Nanobody design against YmgB/AriR

The target is the biofilm development protein YmgB/AriR: MSIHYLTDSETQNLEKVSIVLGRCVIDLLVRKKIVNTDNILSQIVAEMEKSSDSDEFQLYRTTLEFVGTLSK

The starting nanobody, numbered sequentially along its chain: QVQLVESGGGLVQAGGSLRLSCAASGRTFSSSSMGWFRQAQGKEREFVATILVNIGYPYYTNSVKGRFTISRDDATNTVYLQMNSLKPEDTAIYYCAAFILNLGPLGVISDIEEYWGQGTQVTVSS

Backbone model:
């Protein structure tokens, strides 16, 4: 995939999702859990449940949807 | 474009059950989820349950696990929330939501559409 074909909106969405996924993977590694789709999805849900900020909740929800769509 | 119509709310005594329905009309989604959120008086809207179309696996907020079940009927494009063992703390306006990820030609998110229903009141008396 070449990033120079992405719109500004597509670039921003990819960056936001990548940050969340990076955090989730790091959290799994710190807790010595296997990095797999099920654990990533579960970690995202856990962050959604803790969110008190609407923007943060929507970011985690969007990441959940994205991972779920691509993991089929 | 997409309209969501909730039904099934009402007044119920603690320990009772209700089943919420959300009928979606409009275009079929290529990437989506549907879910339930709720808003108690004086609080922000909070996540309750979601079901991802492609995975079919439900996710729940901790306070409803084991009591609520989300399901979807693809033939009627309707999502349900079965609420059992209801508590006064479950009192809220319940909203159905649909979230559509529009993927660009390179498979990245190009746009995110959010659709919300009007809400249905659930009141649980002790």
């Amino acid at each position: 995939m070449s990033i120079h074909y992405l719109t500004d909106s597509e670039t921003q969405n990819l960056e936001k999702v990548s940050i969340v996924l990076g955090r989730c993977v790091i959290d799994l590694l710190v807790r010595k859990k296997i990095v797999n789709t099920d654990n990533i999805l579960s970690q995202i849900v856990a962050e959604m449940e803790k969110s008190s900020d609407s923007d943060e909740f929507q970011l985690y929800r969007t990441t959940l949807e994205f991972v779920g769509t691509l993991s089929k | 474009q997409v309209q969501l119509v909730e039904s099934g709310g009402g007044l119920v005594q603690a320990g009772g059950s209700l089943r919420l329905s959300c009928a979606a009309s409009g275009r079929t989604f290529s990437s989506s989820s549907m879910g339930w959120f709720r808003q108690a008086q004086g609080k922000e809207r909070e996540f309750v349950a979601t079901i991802l179309v492609n995975i079919g696996y439900p996710y729940y907020t901790n306070s409803v696990k084991g009591r609520f079940t989300i399901s979807r009927d693809d033939a009627t494009n309707t999502v349900y929330l079965q609420m059992n063992s209801l508590k006064p703390e479950d009192t809220a306006i319940y909203y159905c939501a649909a979230f559509i990820l529009n993927l660009g030609p390179l498979g990245v998110i190009s746009d995110i559409e959010e659709y919300w229903g009007q809400g249905t009141q659930v009141t649980v008396s002790s």

All structures and outcomes here are computed predictions, and none has been checked by experiment.

1. What does I109Y, in the nanobody's CDR3, do to the starting design? It is predicted to stabilize the complex. The isoleucine lies against the target's N13 and F66, with a backbone hydrogen bond to N13. Tyrosine keeps all of this and also reaches target V17 and T62, so the broader ring probably covers this partly hydrophobic patch more fully. The substitution is carried forward.

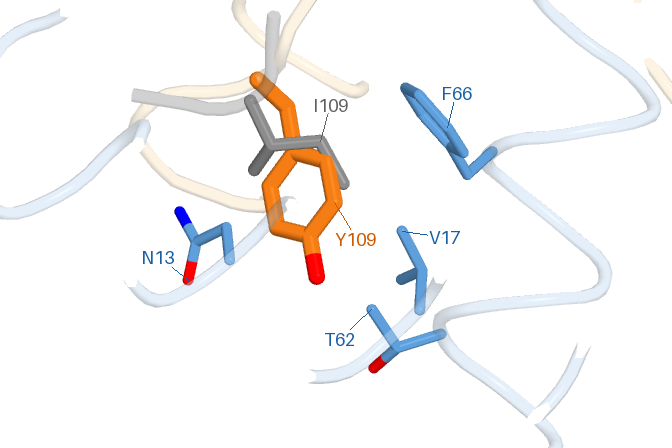
I109Y beside target N13, V17, T62 and F66, with the old side chain in gray, the new one in orange and target residues in blue. These views use one predicted model apiece and draw its polar contacts as dashes; a bond that most other predictions lack is treated as absent in the text.

2. How does a variant with V53S and Y57H, both in CDR2, fare? It scores below the best design so far. Binder V53 only grazes target T69, and serine makes no lasting contact. Binder Y57 rests against target D38 and hydrogen bonds to it, whereas histidine hardly reaches it. Either substitution could be responsible, and both are dropped.

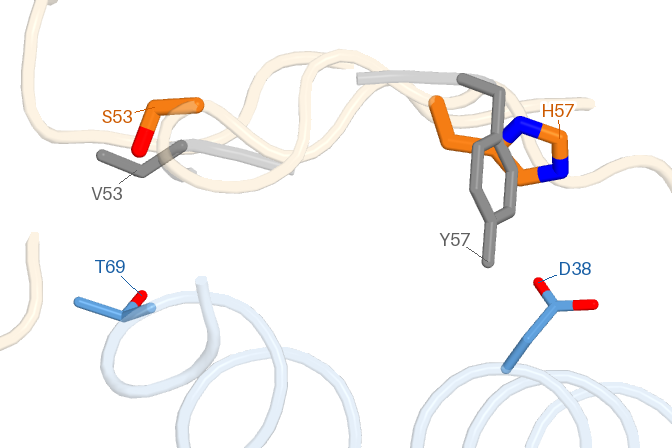
V53S and Y57H, shown with target D38 and T69.

3. What is the effect of V108R in CDR3? The predicted effect is negative. Valine nestles among the target's L6, E10 and L14. Arginine merely brushes the two leucines and forms no salt bridge with E10, while nearby binder L106 loses target Y5 and L6. A compact hydrophobic side chain seems to suit this site better than a long, charged one, and valine stays.

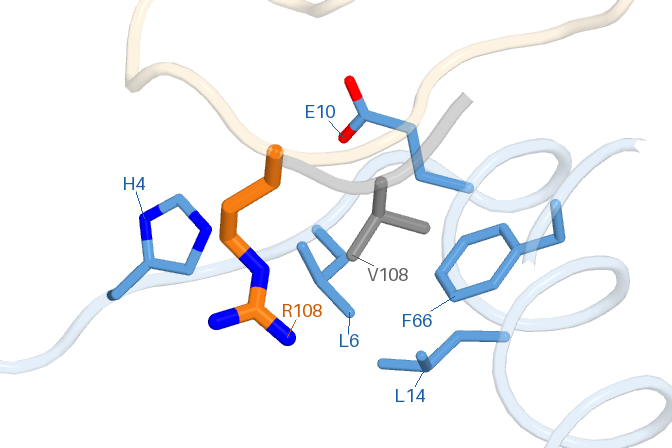
V108R among target H4, L6, E10, L14 and F66.

4. What happens when N54Y in CDR2 is combined with F99N in CDR3? The pair is expected to hurt badly. Binder N54 hydrogen bonds to the backbone of target T69 and touches K72, while binder F99 lies against target R61 and E65. The variant cannot be placed reliably on the target, so its contacts are unknown. Added bulk at 54 or lost surface at 99 could each explain the result, and neither substitution is kept.

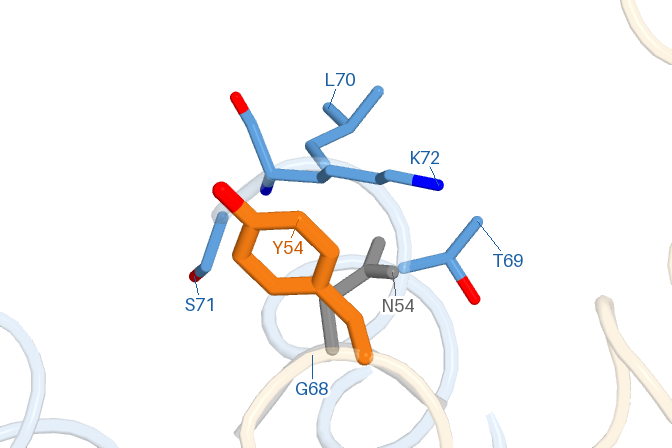
N54Y, laid onto the earlier design's pose, beside target residues G68 to K72.

5. How does Y59K in CDR2 compare with the best design so far? It scores far below it. The tyrosine covers the target's L41, S42 and V45 and hydrogen bonds to D38. With lysine, no dependable binding arrangement emerges. Although lysine could in principle pair with an aspartate, it probably cannot replace a flat ring on this largely hydrophobic helix surface. Tyrosine is retained.

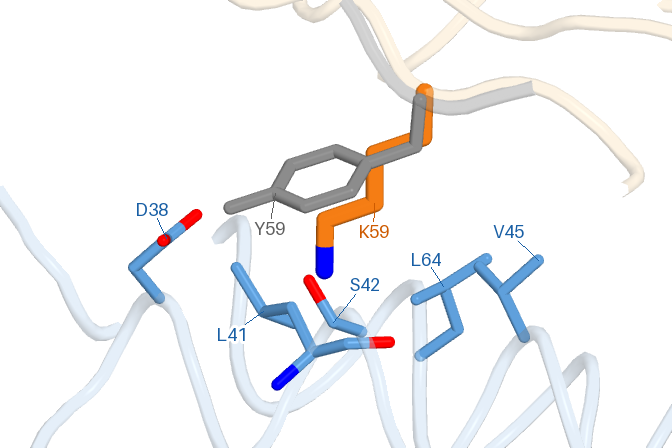
Y59K, laid onto the earlier design's pose, with target D38, L41, S42, V45 and L64.

6. What follows from L52W in CDR2? It is predicted to destabilize the complex. Leucine contacts the target's L41, L64 and G68. Tryptophan keeps these and adds contact and a hydrogen bond with E65, but its neighbors shift: binder I55 loses target L41, and binder L101 trades target E65 for T69 and L70. The large ring may disturb the surrounding fit by more than its new bond is worth, and leucine remains.

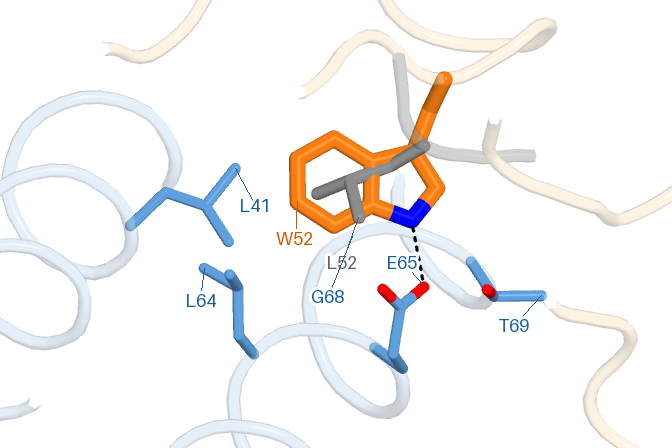
L52W with target L41, L64, E65, G68 and T69.

7. What comes of pairing Y57F in CDR2 with I112V in CDR3? The predicted effect is positive. Phenylalanine gives up the tyrosine's hydrogen bond to target D38 and has no stable contact of its own, and valine only skims target R61 and T62, where isoleucine sat against T62. Elsewhere, binder L52 gains target E65 and binder I55 gains target S71. These contacts do not clearly explain the gain, and neither substitution can be credited alone. Both are carried forward.

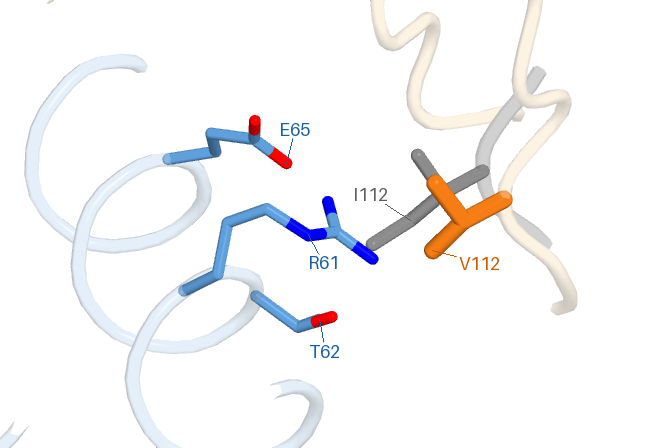
I112V beside target R61, T62 and E65.

8. Does S110G in CDR3 change the prediction? It is predicted to destabilize the complex severely. Binder S110 makes backbone hydrogen bonds to the target's S9 and N13, and with glycine the model finds no trustworthy placement for the nanobody. Glycine has the same backbone groups, so the likely cost is extra flexibility in a loop that must hold them in position. Serine stays.

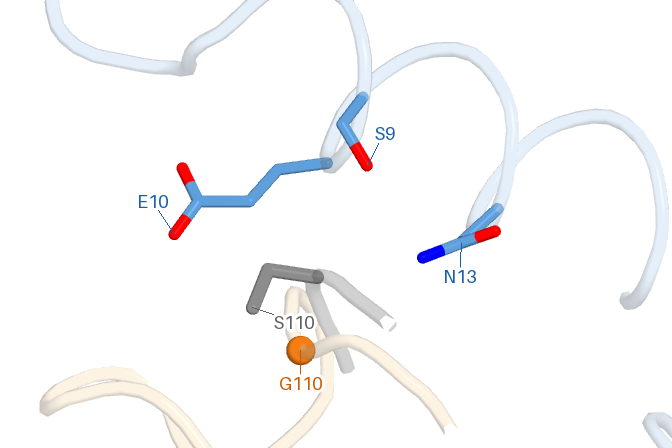
S110G next to target S9, E10 and N13.

9. How does the design respond to S33E in CDR1 together with F99K in CDR3? The variant scores far below the best design so far. Both original residues touch target E65, with S33 hydrogen bonding to it and F99 also meeting target R61. The variant's position on the target is too uncertain to read contacts from. A glutamate at 33 would plausibly repel E65, but the lysine's part cannot be separated out. Both are discarded.

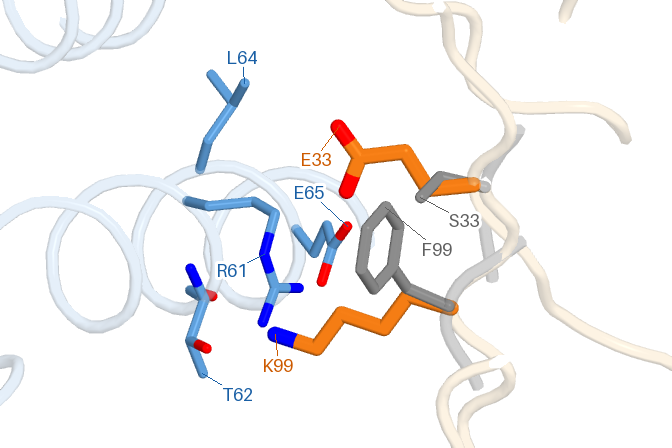
S33E and F99K, laid onto the earlier design's pose, with target R61, T62, L64 and E65.

10. What about S33Y on its own? It is expected to hurt greatly. Serine sits close against target E65 and hydrogen bonds to it, while the tyrosine variant yields no credible model of the complex. Tyrosine also has a hydroxyl, but carries it much farther from the backbone. The site probably has room only for a small side chain, which would also fit the result with glutamate. Serine is kept.

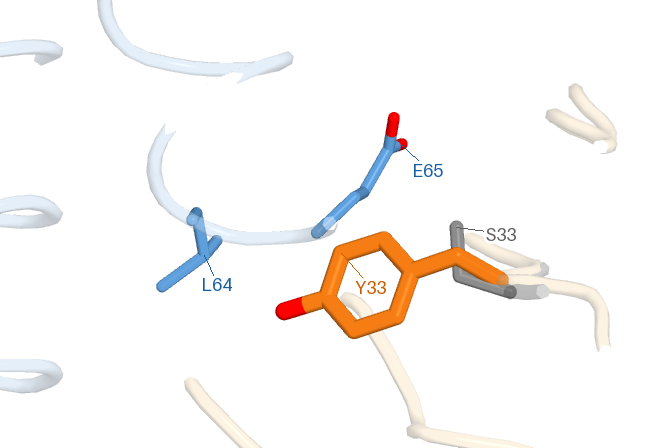
S33Y, laid onto the earlier design's pose, near target L64 and E65.

11. What does F99R in CDR3 do? It is predicted to stabilize the complex strongly. Like phenylalanine, arginine lies along the target's R61 and E65, but it adds a salt bridge to E65 and a hydrogen bond to T62. Binder S32 also gains contact with target E65 and a hydrogen bond to T69. These polar links appear to outweigh the like charge of nearby R61. The earlier lysine came with S33E, so it was no clean test of positive charge here. F99R is carried forward.

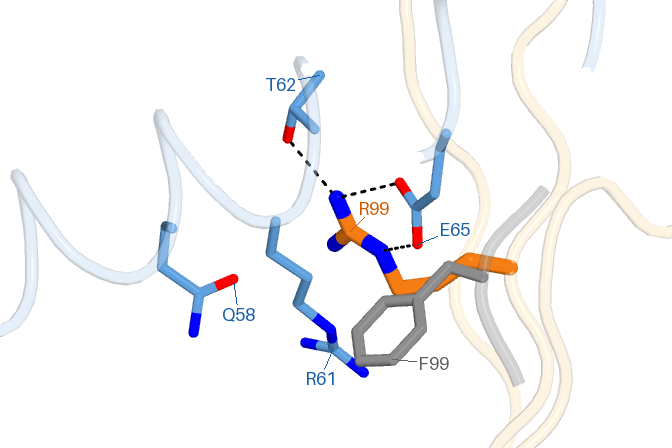
F99R with target Q58, R61, T62 and E65.

12. How does Y59Q in CDR2 fare? Its predicted effect is strongly negative. In the best design so far, the tyrosine spans the target's V45, M48 and L64, and glutamine retains only V45. Together with the lysine result, this suggests that the hydrophobic patch needs a broad ring that a slender polar side chain cannot imitate. Tyrosine holds its place.

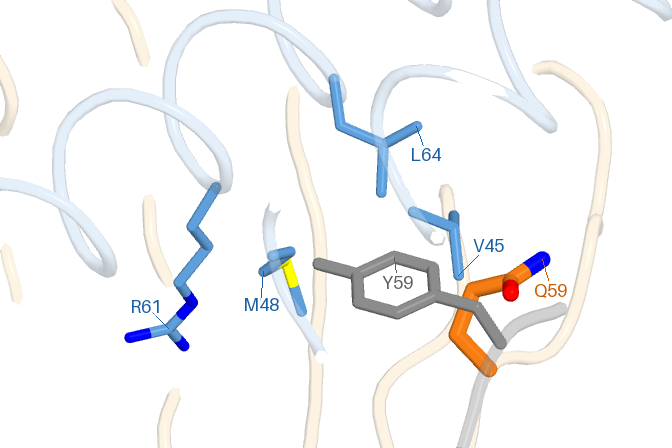
Y59Q beside target V45, M48, R61 and L64.

13. What results from combining R99M and S110R in CDR3? The combination is expected to hurt considerably. Methionine still touches the target's R61, T62 and E65 but loses the salt bridge and hydrogen bond, and binder S32 loses target E65 and T69. Arginine at 110 preserves the backbone bonds to target S9 and N13 and adds a salt bridge to E10. Losing the network around E65 is a plausible cause, though the two substitutions are not separated. Neither is adopted.

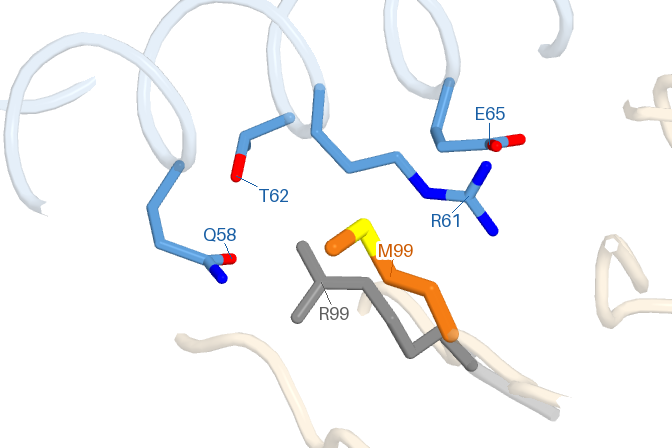
R99M with target Q58, R61, T62 and E65.

14. Where does L101F in CDR3 rank? It scores below the best design so far. Leucine lies against the target's E65 and F66, and phenylalanine adds T62. However, binder S32 loses its contact with target E65 and its hydrogen bond to T69, and the binder's framework F37 parts from the target's F57. The larger ring may nudge the nanobody out of its fit, so leucine stays.

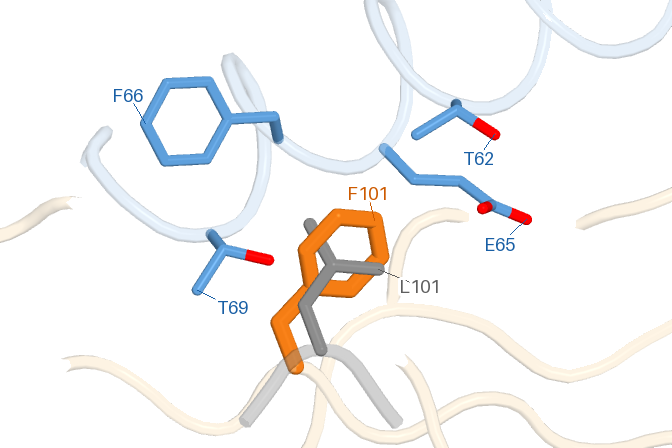
L101F among target T62, E65, F66 and T69.

15. What is the outcome of F57M in the binder's CDR2? The substitution is expected to hurt. Since F99R was introduced, this phenylalanine has rested on the target's L41 and V45, and methionine reaches only L41. A rigid, nonpolar ring probably covers the pair better than a flexible chain does. Phenylalanine is retained.

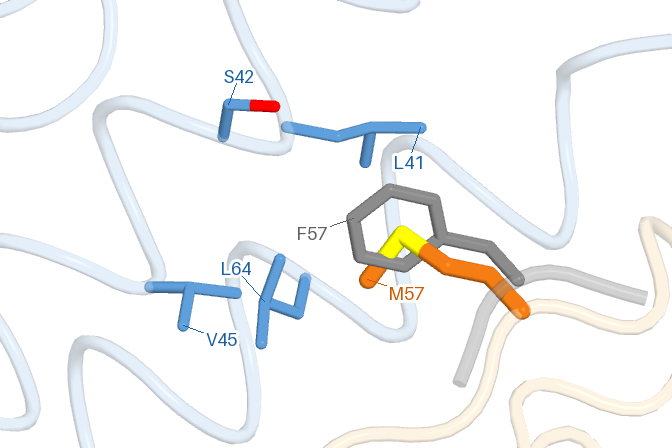
Binder F57M beside target L41, S42, V45 and L64.

16. How do G104M and Y109L, both in CDR3, perform together? They are predicted to destabilize the complex. Glycine has only a faint contact with target E10. Methionine meets target H4 instead, while binder P105 and L106 lose their hold on that histidine. Leucine at 109 still touches target N13 but gives up the backbone hydrogen bond and the contacts with V17, T62 and F66. That agrees with the earlier advantage of tyrosine, although G104M may share the blame. Both are set aside.

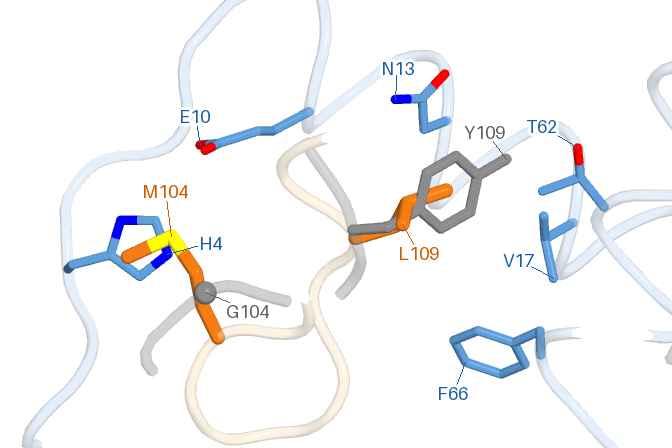
G104M and Y109L with target H4, E10, N13, V17, T62 and F66.

17. What do L101Y and L106M in CDR3 do as a pair? The predicted effect is large and negative. Tyrosine at 101 gains target T62 and a hydrogen bond to E65 but loses F66. Methionine at 106 keeps target H4 and L6 but loses Y5. As with L101F, binder S32 separates from target E65 and binder F37 from target F57, which suggests that a ring fits poorly at 101, though L106M may contribute. Both leucines stay.

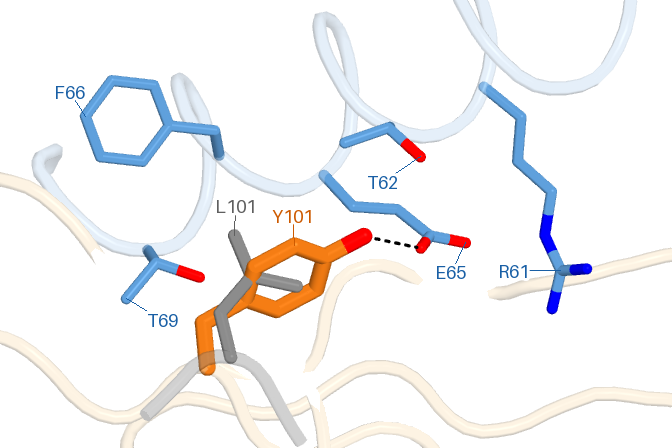
L101Y with target R61, T62, E65, F66 and T69.

The best design overall is variant 11, which carries Y57F, F99R, I109Y and I112V. It scores far above the starting nanobody, and its interface is predicted with confidence.

Its sequence is: QVQLVESGGGLVQAGGSLRLSCAASGRTFSSSSMGWFRQAQGKEREFVATILVNIGFPYYTNSVKGRFTISRDDATNTVYLQMNSLKPEDTAIYYCAARILNLGPLGVYSDVEEYWGQGTQVTVSS

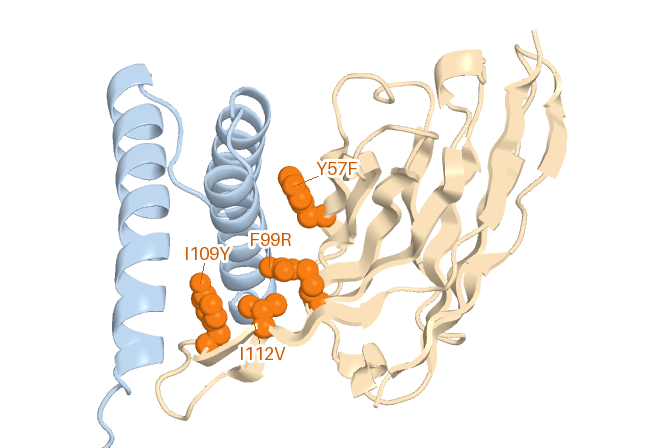
The whole final complex, with the target in pale blue, the binder in pale orange and the side chains that differ from the start as orange spheres.

The predictions favor a binder built around the target's E65 and the helix that carries it. An arginine at binder position 99 pairs with E65 and hydrogen bonds to T62, a small serine at 33 also bonds to E65, and leucines at 52 and 101 fit alongside. Binder E114 forms a salt bridge with target R61, though that position was never varied.

On either side, the predictions favor hydrophobic coverage. Aromatic rings at binder positions 57 and 59 cover the target's L41, V45, M48 and L64. In CDR3, tyrosine at 109 spans target N13, V17, T62 and F66, valine at 108 fits against target L6 and L14, and serine at 110 offers its backbone to target S9 and N13.

The predictions disfavor bulk at binder positions 33, 52 and 101, long polar or charged side chains at 59 and 108, and glycine at 110. An added hydrogen bond or salt bridge is not enough in itself, since several variants gain one and still score lower while losing contacts elsewhere.